# Shaping a nanobody against an AlpA family phage regulatory protein

The surface this nanobody covers is mostly helical, with alanines and larger nonpolar side chains lying among charged ones. It belongs to an AlpA family phage regulatory protein from Alteromonadaceae. All structures and binding effects here are predictions from computer-generated interfaces, not measurements.

Target sequence: MTDVTILRLPEVLLKSGSKRSTLWQHIKAGLFVPPIKLGGRSSGFIKHEVDAIIAAHAVGMDDKEVKDLVVKLVEKRKESASKLLQELVA

Starting nanobody: EVQLVESGGGVVQPGGSLRLSCAASGSIGGDVFFAWYRQAPGKQRELVALIIDVDITLSADSVKGRFTISRVNAKDTVYLQMNSLRPEDTALYYCYMFKLRLGYFTDYWGQGTLVTVSS

Modelled complex:
Amino acid sequence: MTDVTILRLPEVLLKSGSKRSTLWQHIKAGLFVPPIKLGGRSSGFIKHEVDAIIAAHAVGMDDKEVKDLVVKLVEKRKESASKLLQELVA
Amino acid sequence: EVQLVESGGGVVQPGGSLRLSCAASGSIGGDVFFAWYRQAPGKQRELVALIIDVDITLSADSVKGRFTISRVNAKDTVYLQMNSLRPEDTALYYCYMFKLRLGYFTDYWGQGTLVTVSS
Repeated sequence: MTDVTILRLPEVLLKSGSKRSTLWQHIKAGLFVPPIKLGGRSSGFIKHEVDAIIAAHAVGMDDKEVKDLVVKLVEKRKESASKLLQELVA
Repeated sequence: EVQLVESGGGVVQPGGSLRLSCAASGSIGGDVFFAWYRQAPGKQRELVALIIDVDITLSADSVKGRFTISRVNAKDTVYLQMNSLRPEDTALYYCYMFKLRLGYFTDYWGQGTLVTVSS
């Protein structure tokens, strides 16, 4: 069974070593994954996705390669949601 | 302690194919990532491909569409399928593994396997 771990913004900043403003700039630029909504005013980040981006930087990927990774991660996120909706046949 | 052992290198003609393997042994654990690097004579080591999930991969532009990194989760083995090989792909290919932890990471290199593409 695959667990999905959710990180809140302070945890993401700690793991990435980034300041808040830098993280949001990267999200806008397509260099980081956008957060997910958790209900109400709550947002979070998927740990697996955050770790993937940090890994890309650790191996020396440039901005173009990181943007490509972000696109792939978001696409996988959408695929997982579509699969769940299919299983919930209303 | 982790050891990485590459295999599958050799001599191949342009347009040919090779599959490199990297067997990881020891205390692998979770939250590990695998990559392939290469170093041609007189050049700096460069990243070739990174695998994050079973189906999420990134490749360097120079090999995109020709090289495919893959991993079998039931085994700690990583592959690099190299197709449409060119003389400029001649290099020593290294398996690389790292563990990402809060505040630091630990990495491991294989010994390298030589790939020679010559007519």

Residues are numbered sequentially along each chain, without an antibody numbering scheme. Every change is made to the binder and compared with the working design, the best so far. The starting design has no reliably modelled position on the target.

## Trial 1: G103->R

Problem: G103 lies in CDR3, with no contacts that can yet be assigned. Is G103->R likely to strengthen predicted binding?

Solution: No, it is probably neutral, and the glycine stays. The arginine only grazes target L14, apparently too little to matter.

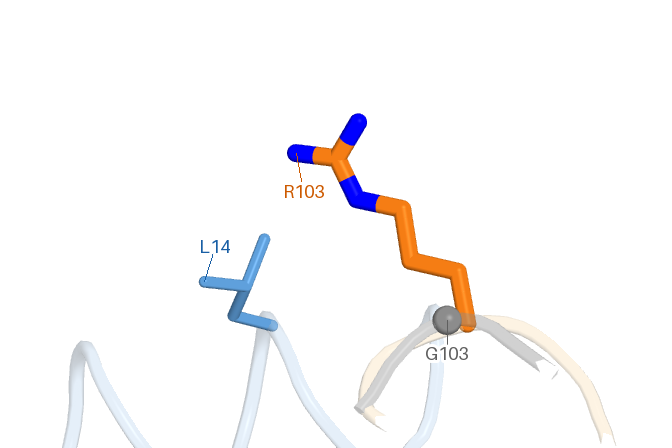
G103->R beside target L14, with the old side chain gray, the new one orange and target residues blue. Here and below, any dashes link polar atoms that lie close in one sampled model; the discussion ignores those that don't recur across predictions.

## Trial 2: L102->E

Problem: The neighboring L102 also has no established partner. Could L102->E weaken the modelled interaction?

Solution: Yes, it likely does, so the leucine stays. Neither version settles into a dependable pose, which leaves no contacts to explain the decline.

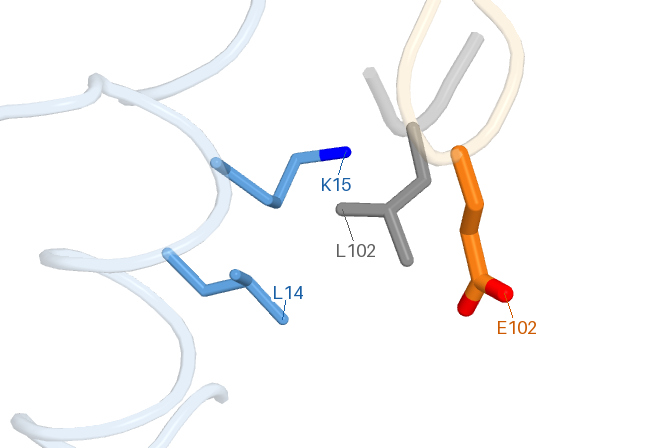
L102->E with target L14 and K15.

## Trial 3: T57->S and F98->S

Problem: T57->S in CDR2 and F98->S in CDR3 shrink two residues whose contacts are unknown. Should we expect a downgrade?

Solution: No, a predicted upgrade, and both changes enter the working design. The binder now has a discernible pose, although neither serine touches the target consistently. Removing bulk may let it settle, but the two effects cannot be separated.

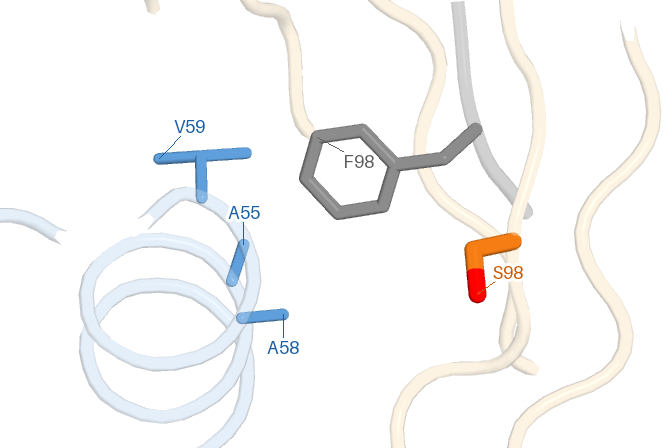
F98->S with target A55, A58 and V59.

## Trial 4: D31->S, S98->I and L100->V

Problem: In CDR1, D31 forms salt bridges with target K15 and K47 but lies near the like-charged target D51. In CDR3, S98 has no stable contact, while L100 rests against target D51, I54 and A55 and makes a backbone hydrogen bond to K15. With D31->S, S98->I and L100->V, is the binder predicted to be stronger?

Solution: Yes, much stronger in the model, and all three are kept. S31 hydrogen-bonds to target K47 and D51, I98 covers target A55, and V100 retains target D51 and I54. The pose shifts: binder F33 leaves target A58 and V59 for H48, D51 and A52, and binder I52 loses target D51. Relieving charge repulsion and adding nonpolar contact plausibly both help, though no single change can take the credit.

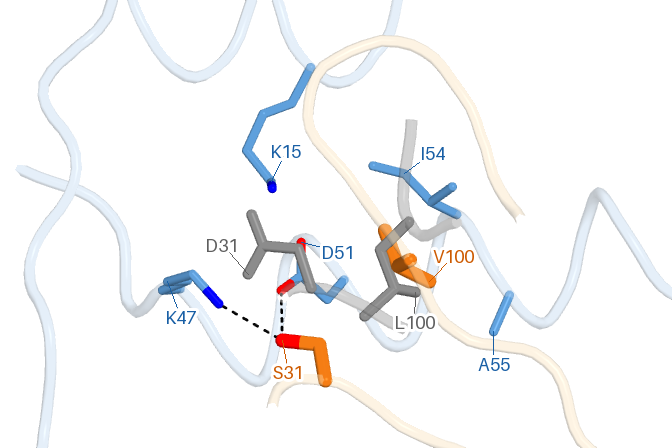
L100->V and D31->S with target K15, K47, D51, I54 and A55.

## Trial 5: F33->L

Problem: F33 in CDR1 lies across target H48, D51, A52 and A55. Is predicted binding increased, decreased or unchanged by F33->L?

Solution: Decreased, so F33 stays. Leucine touches only target A55 and V59. Binder S31 loses its bond to target K47, and binder L47 parts from target V59 and M61. The broad phenyl ring probably spans this stretch of helix in a way that leucine cannot.

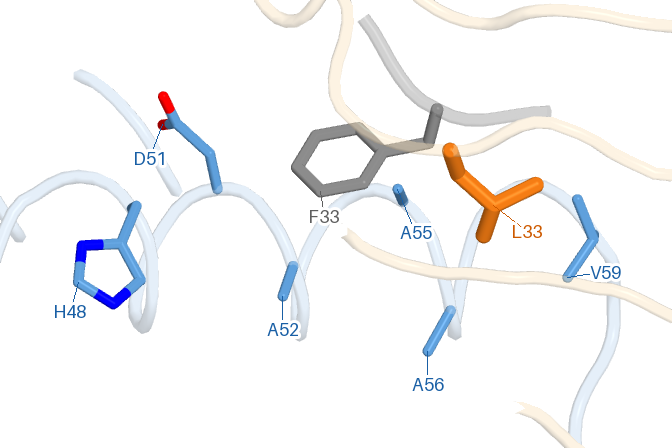
F33->L with target H48, D51, A52, A55, A56 and V59.

## Trial 6: D55->Y

Problem: D55 in CDR2 rests against target K76 and forms a salt bridge with it, but sits close to the acidic target E79. Is D55->Y a predicted upgrade or downgrade?

Solution: Neither; it is a sideways move, and D55 remains. Tyrosine still leans on target K76, while binder D53 loses its packing against target H48. Giving up an attraction and a repulsion together may roughly cancel.

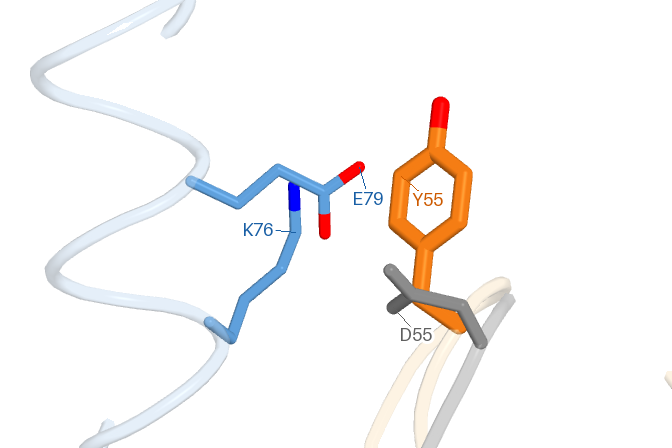
D55->Y with target K76 and E79.

## Trial 7: S57->T and Y96->R

Problem: S57 makes a backbone hydrogen bond to target K72, and Y96 in CDR3 rests on target V59. Are S57->T and Y96->R likely to strengthen modelled binding?

Solution: No, they probably weaken it, and both are dropped. T57 keeps the backbone bond, while R96 trades the valine contact for a hydrogen bond to the backbone of target A58. Binder L50 and I98 lose target A56 and A55, respectively. Lost nonpolar packing is a plausible cause, though neither change is tested alone.

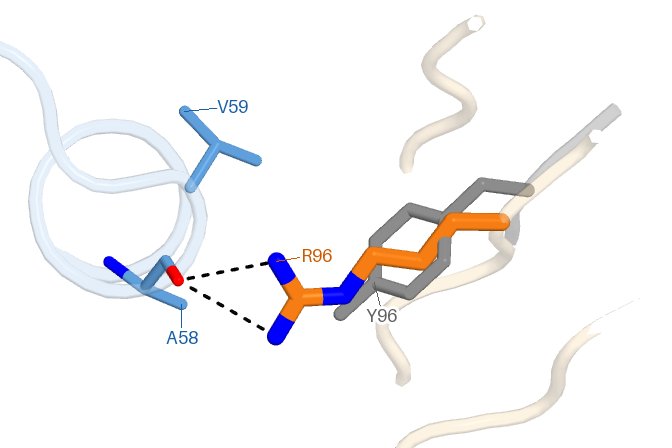
Y96->R with target A58 and V59.

## Trial 8: S31->G and D53->N

Problem: S31 hydrogen-bonds to target K47 and D51, and D53 in CDR2 hydrogen-bonds to and rests against target H48. Could S31->G with D53->N weaken the predicted interaction?

Solution: Yes, and by a wide margin, so neither is kept. Both new residues merely brush their former partners. Glycine has no hydroxyl and asparagine no charge, so the pair probably loosens two neighboring polar anchors at once.

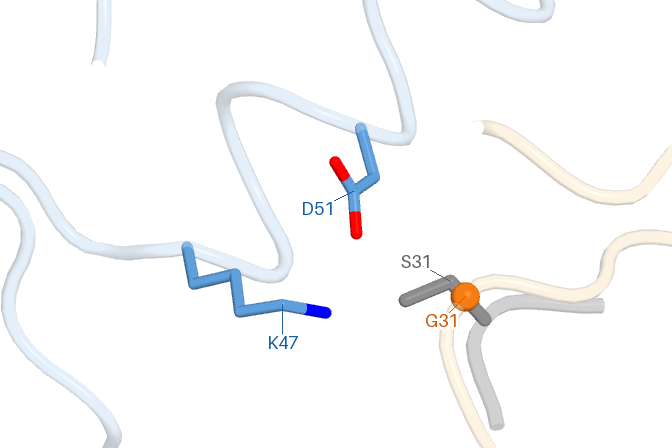
S31->G with target K47 and D51.

## Trial 9: S31->Y and D53->I

Problem: The same residues, bonded to target K47, D51 and H48, now undergo S31->Y and D53->I. Should this variant be considered a predicted downgrade?

Solution: Yes, a severe one, and it is discarded. The model no longer places the binder reliably. Tyrosine may be too large for the serine's site and isoleucine has no side-chain hydrogen bonds to offer, but without a pose these are guesses.

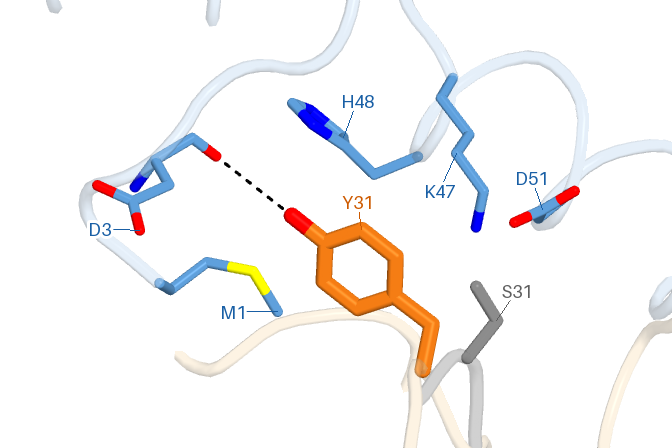
S31->Y with target M1, D3, K47, H48 and D51.

## Trial 10: V100->F and L102->W

Problem: V100 touches target D51 and I54, and L102 lies against target L14 and K15. Do V100->F and L102->W make a stronger predicted binder?

Solution: No, a far weaker one in the model, so the working design stands. F100 adds target A55, but W102 finds no lasting contact. Binder S31 also loses its bond to target K47 and its packing on D51. One or both rings may be too bulky for this loop to seat properly.

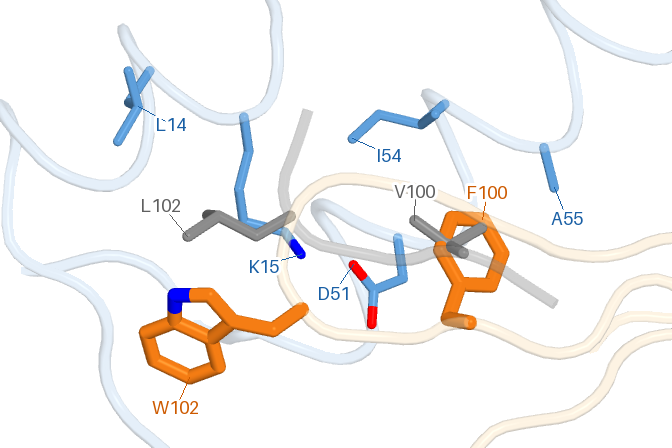
V100->F and L102->W with target L14, K15, D51, I54 and A55.

## Trial 11: L102->D

Problem: L102 still rests on target L14 and K15. Does L102->D increase predicted binding, decrease it or leave it unchanged?

Solution: It is essentially unchanged, and L102 stays. Aspartate replaces the packing with a salt bridge to target K15, apparently an even trade. The poorer result with glutamate came in a design without a settled pose, so it is not directly comparable.

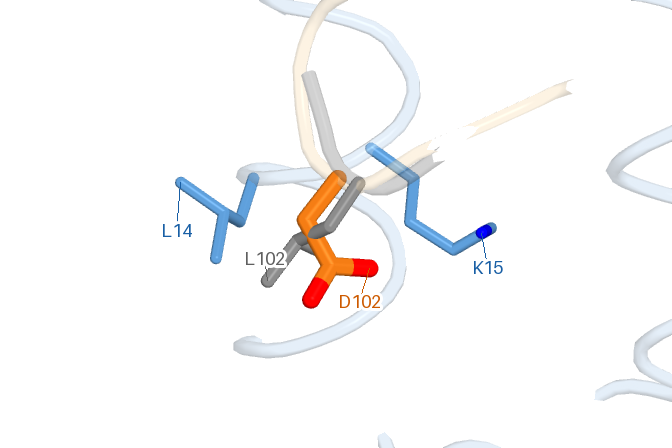
L102->D with target L14 and K15.

## Trial 12: S57->W and V100->L

Problem: S57 holds target K72 by a backbone hydrogen bond, and V100 touches target D51 and I54. In the model, are S57->W and V100->L an upgrade or a downgrade?

Solution: Neither, and they are not carried forward. Both positions keep their partners, although binder S31 and I98 lose packing on target D51 and A55, respectively. Position 57 probably accepts tryptophan because its bond does not use the side chain.

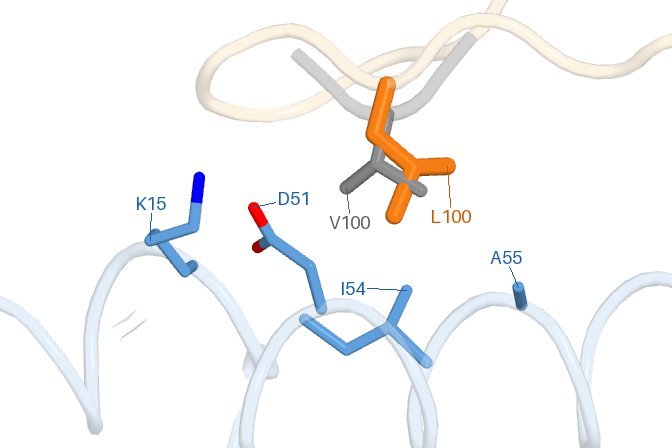
V100->L with target K15, D51, I54 and A55.

## Trial 13: F33->P, L58->F and V100->T

Problem: F33 spans target H48, D51, A52 and A55. L58 in CDR2 touches target M61 and L69, and V100 touches target D51 and I54. Are F33->P, L58->F and V100->T likely to improve predicted binding?

Solution: No, they probably weaken it greatly, and all are rejected. F58 adds target D68, and T100 adds hydrogen bonds to target K15 and D51. However, P33 retains only target A55, and binder S31 loses its hold on target K47 and D51. Given trial 5, losing F33 is the leading suspect, though the others may contribute.

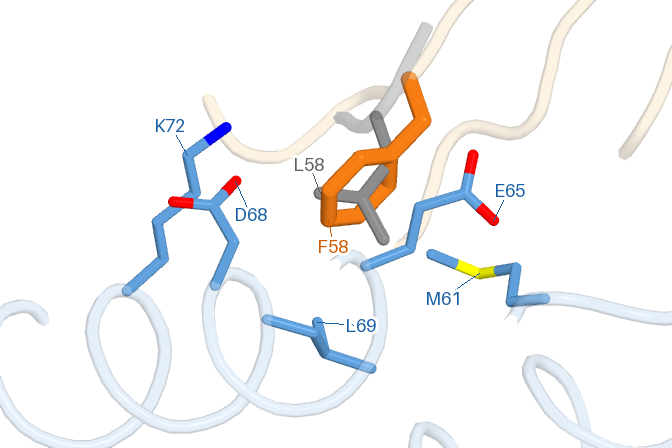
L58->F with target M61, E65, D68, L69 and K72.

## Trial 14: V100->I

Problem: V100, against target D51 and I54, gains one carbon through V100->I. Could this weaken the modelled interaction?

Solution: Unlikely; it should strengthen it, and I100 joins the working design. Isoleucine keeps both partners and reaches target A55, while binder S31 loses its bond to target K47. The gain probably reflects a closer nonpolar fit. Reaching A55 is no guarantee, since phenylalanine also does so in the much poorer variant of trial 10.

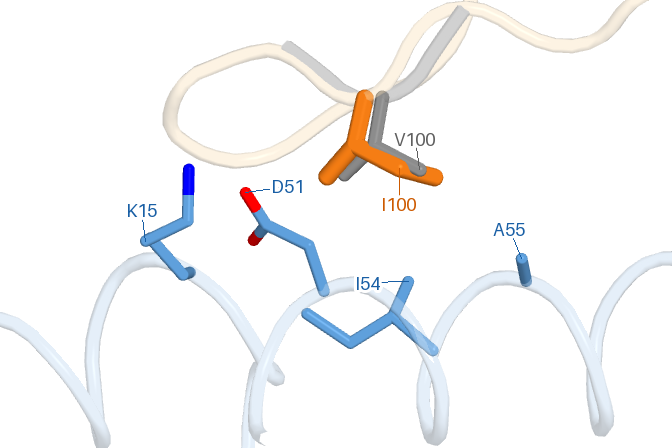
V100->I with target K15, D51, I54 and A55.

## Trial 15: F33->H and I56->Y

Problem: F33 covers target H48, D51, A52 and A55, while I56 in CDR2 lies against target K72, L73 and K76. Should F33->H with I56->Y count as a predicted downgrade?

Solution: Yes, a large one, and both are dropped. H33 touches only target D51, and Y56 exchanges target K72 for L69. Binder D53 loses its contacts with target H48 and its salt bridge to K76. A smaller, more polar ring probably suits the alanines poorly, though the bulkier tyrosine could also displace CDR2.

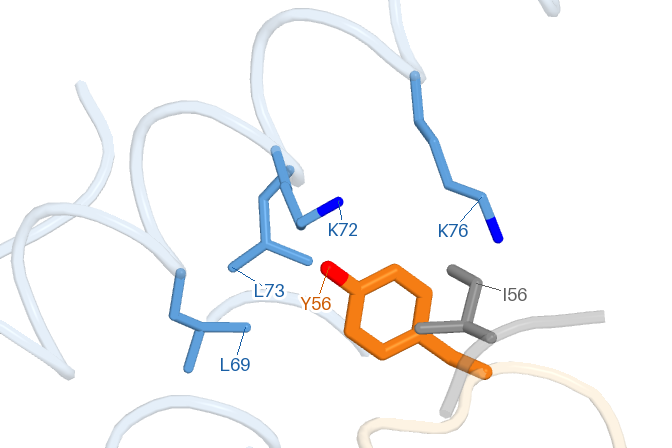
I56->Y with target L69, K72, L73 and K76, the old binder being laid onto the new pose.

## Trial 16: L58->H and G103->R

Problem: L58 rests on target M61 and L69, and G103 only skims target L14 and K15. With L58->H and G103->R, is the binder expected to be stronger?

Solution: Yes, stronger in the model, and both are adopted. H58 touches target M61 and E65, and R103 packs against target L14. Binder R101 gains a backbone hydrogen bond to target K15, while binder L50 loses target M61. Histidine may suit this partly polar spot, and arginine's long stem may steady CDR3. The arginine alone is neutral in trial 1, but in a different design, so the credit here cannot be divided.

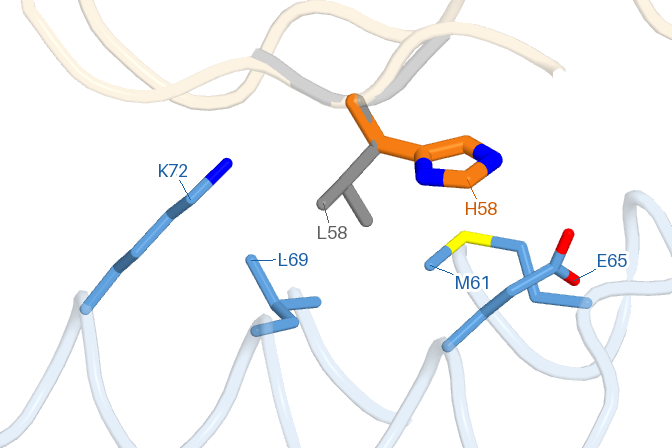
L58->H with target M61, E65, L69 and K72.

## Trial 17: I100->V and L102->R

Problem: I100 touches target D51, I54 and A55, and L102 touches target L14 and K15. Is predicted binding increased, decreased or unchanged by I100->V with L102->R?

Solution: About unchanged, so the working design stays. V100 gives up target A55, and R102 swaps its packing for a salt bridge to target E11. That new attraction may offset the lost nonpolar contact.

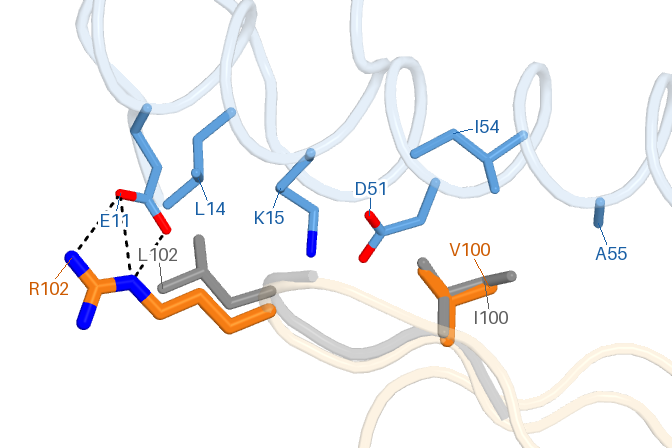
I100->V and L102->R with target E11, L14, K15, D51, I54 and A55.

## Trial 18: D53->Y and S57->E

Problem: D53 hydrogen-bonds to target H48 and forms a salt bridge with target K76, while S57 makes its backbone bond to target K72. Are D53->Y and S57->E a predicted upgrade or downgrade?

Solution: A downgrade, and neither is kept. Y53 touches both partners but bonds to neither, and E57 preserves the backbone bond. Binder S31 and H58 gain hydrogen bonds to target K47 and E65, respectively, while binder L50 loses target A56. Losing the aspartate's polar links seems the likelier cause, although it is not isolated.

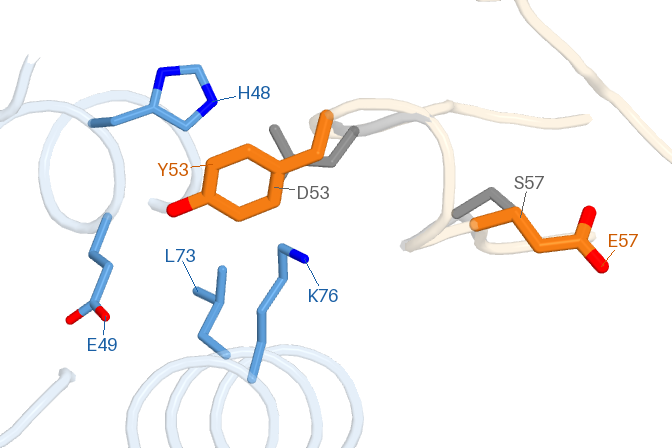
D53->Y and S57->E with target H48, E49, L73 and K76.

## What this target wants from a binder

The best design overall comes from trial 16. It carries D31->S, T57->S, L58->H, F98->I, L100->I and G103->R. Its interface is confidently modelled, and it is predicted to bind far better than the start.

Final nanobody: EVQLVESGGGVVQPGGSLRLSCAASGSIGGSVFFAWYRQAPGKQRELVALIIDVDISHSADSVKGRFTISRVNAKDTVYLQMNSLRPEDTALYYCYMIKIRLRYFTDYWGQGTLVTVSS

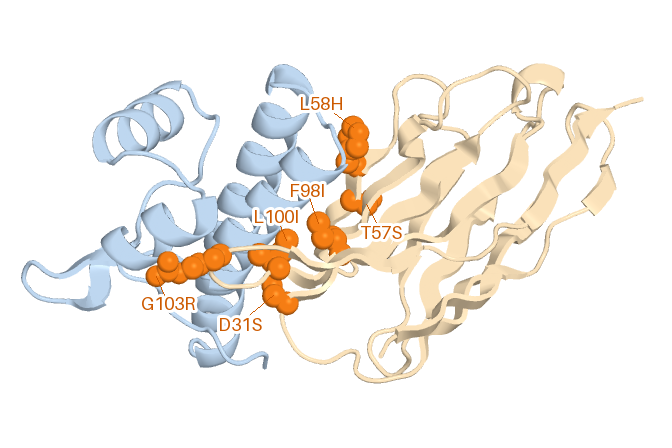
The whole final complex, with the target pale blue, the binder pale orange and side chains that differ from the start as orange spheres.

The predictions favor well-fitted nonpolar side chains over the target helix running from H48 to V59. Binder F33 and I100 have the clearest support, each from a single change. Binder L47, L50, I52, Y96, I98 and F105 extend that cover, but their individual value is not established.

Around this center, the models favor a small hydroxyl at binder position 31 facing target D51, and an aspartate at 53 linking target H48 and K76. Binder I56 lies against target K72, L73 and K76, while H58 and R103 together suit the edges at target M61, E65 and L14. Binder positions 55, 57 and 102 look more forgiving, with 102 accepting either leucine packing or a salt bridge.

The predictions argue against replacing F33, placing an acid at 31 beside target D51, stripping the polar bonds from 31 and 53 together, or crowding 100 and 102 with aromatic rings. A new hydrogen bond is no assurance of better predicted binding when packing elsewhere is lost.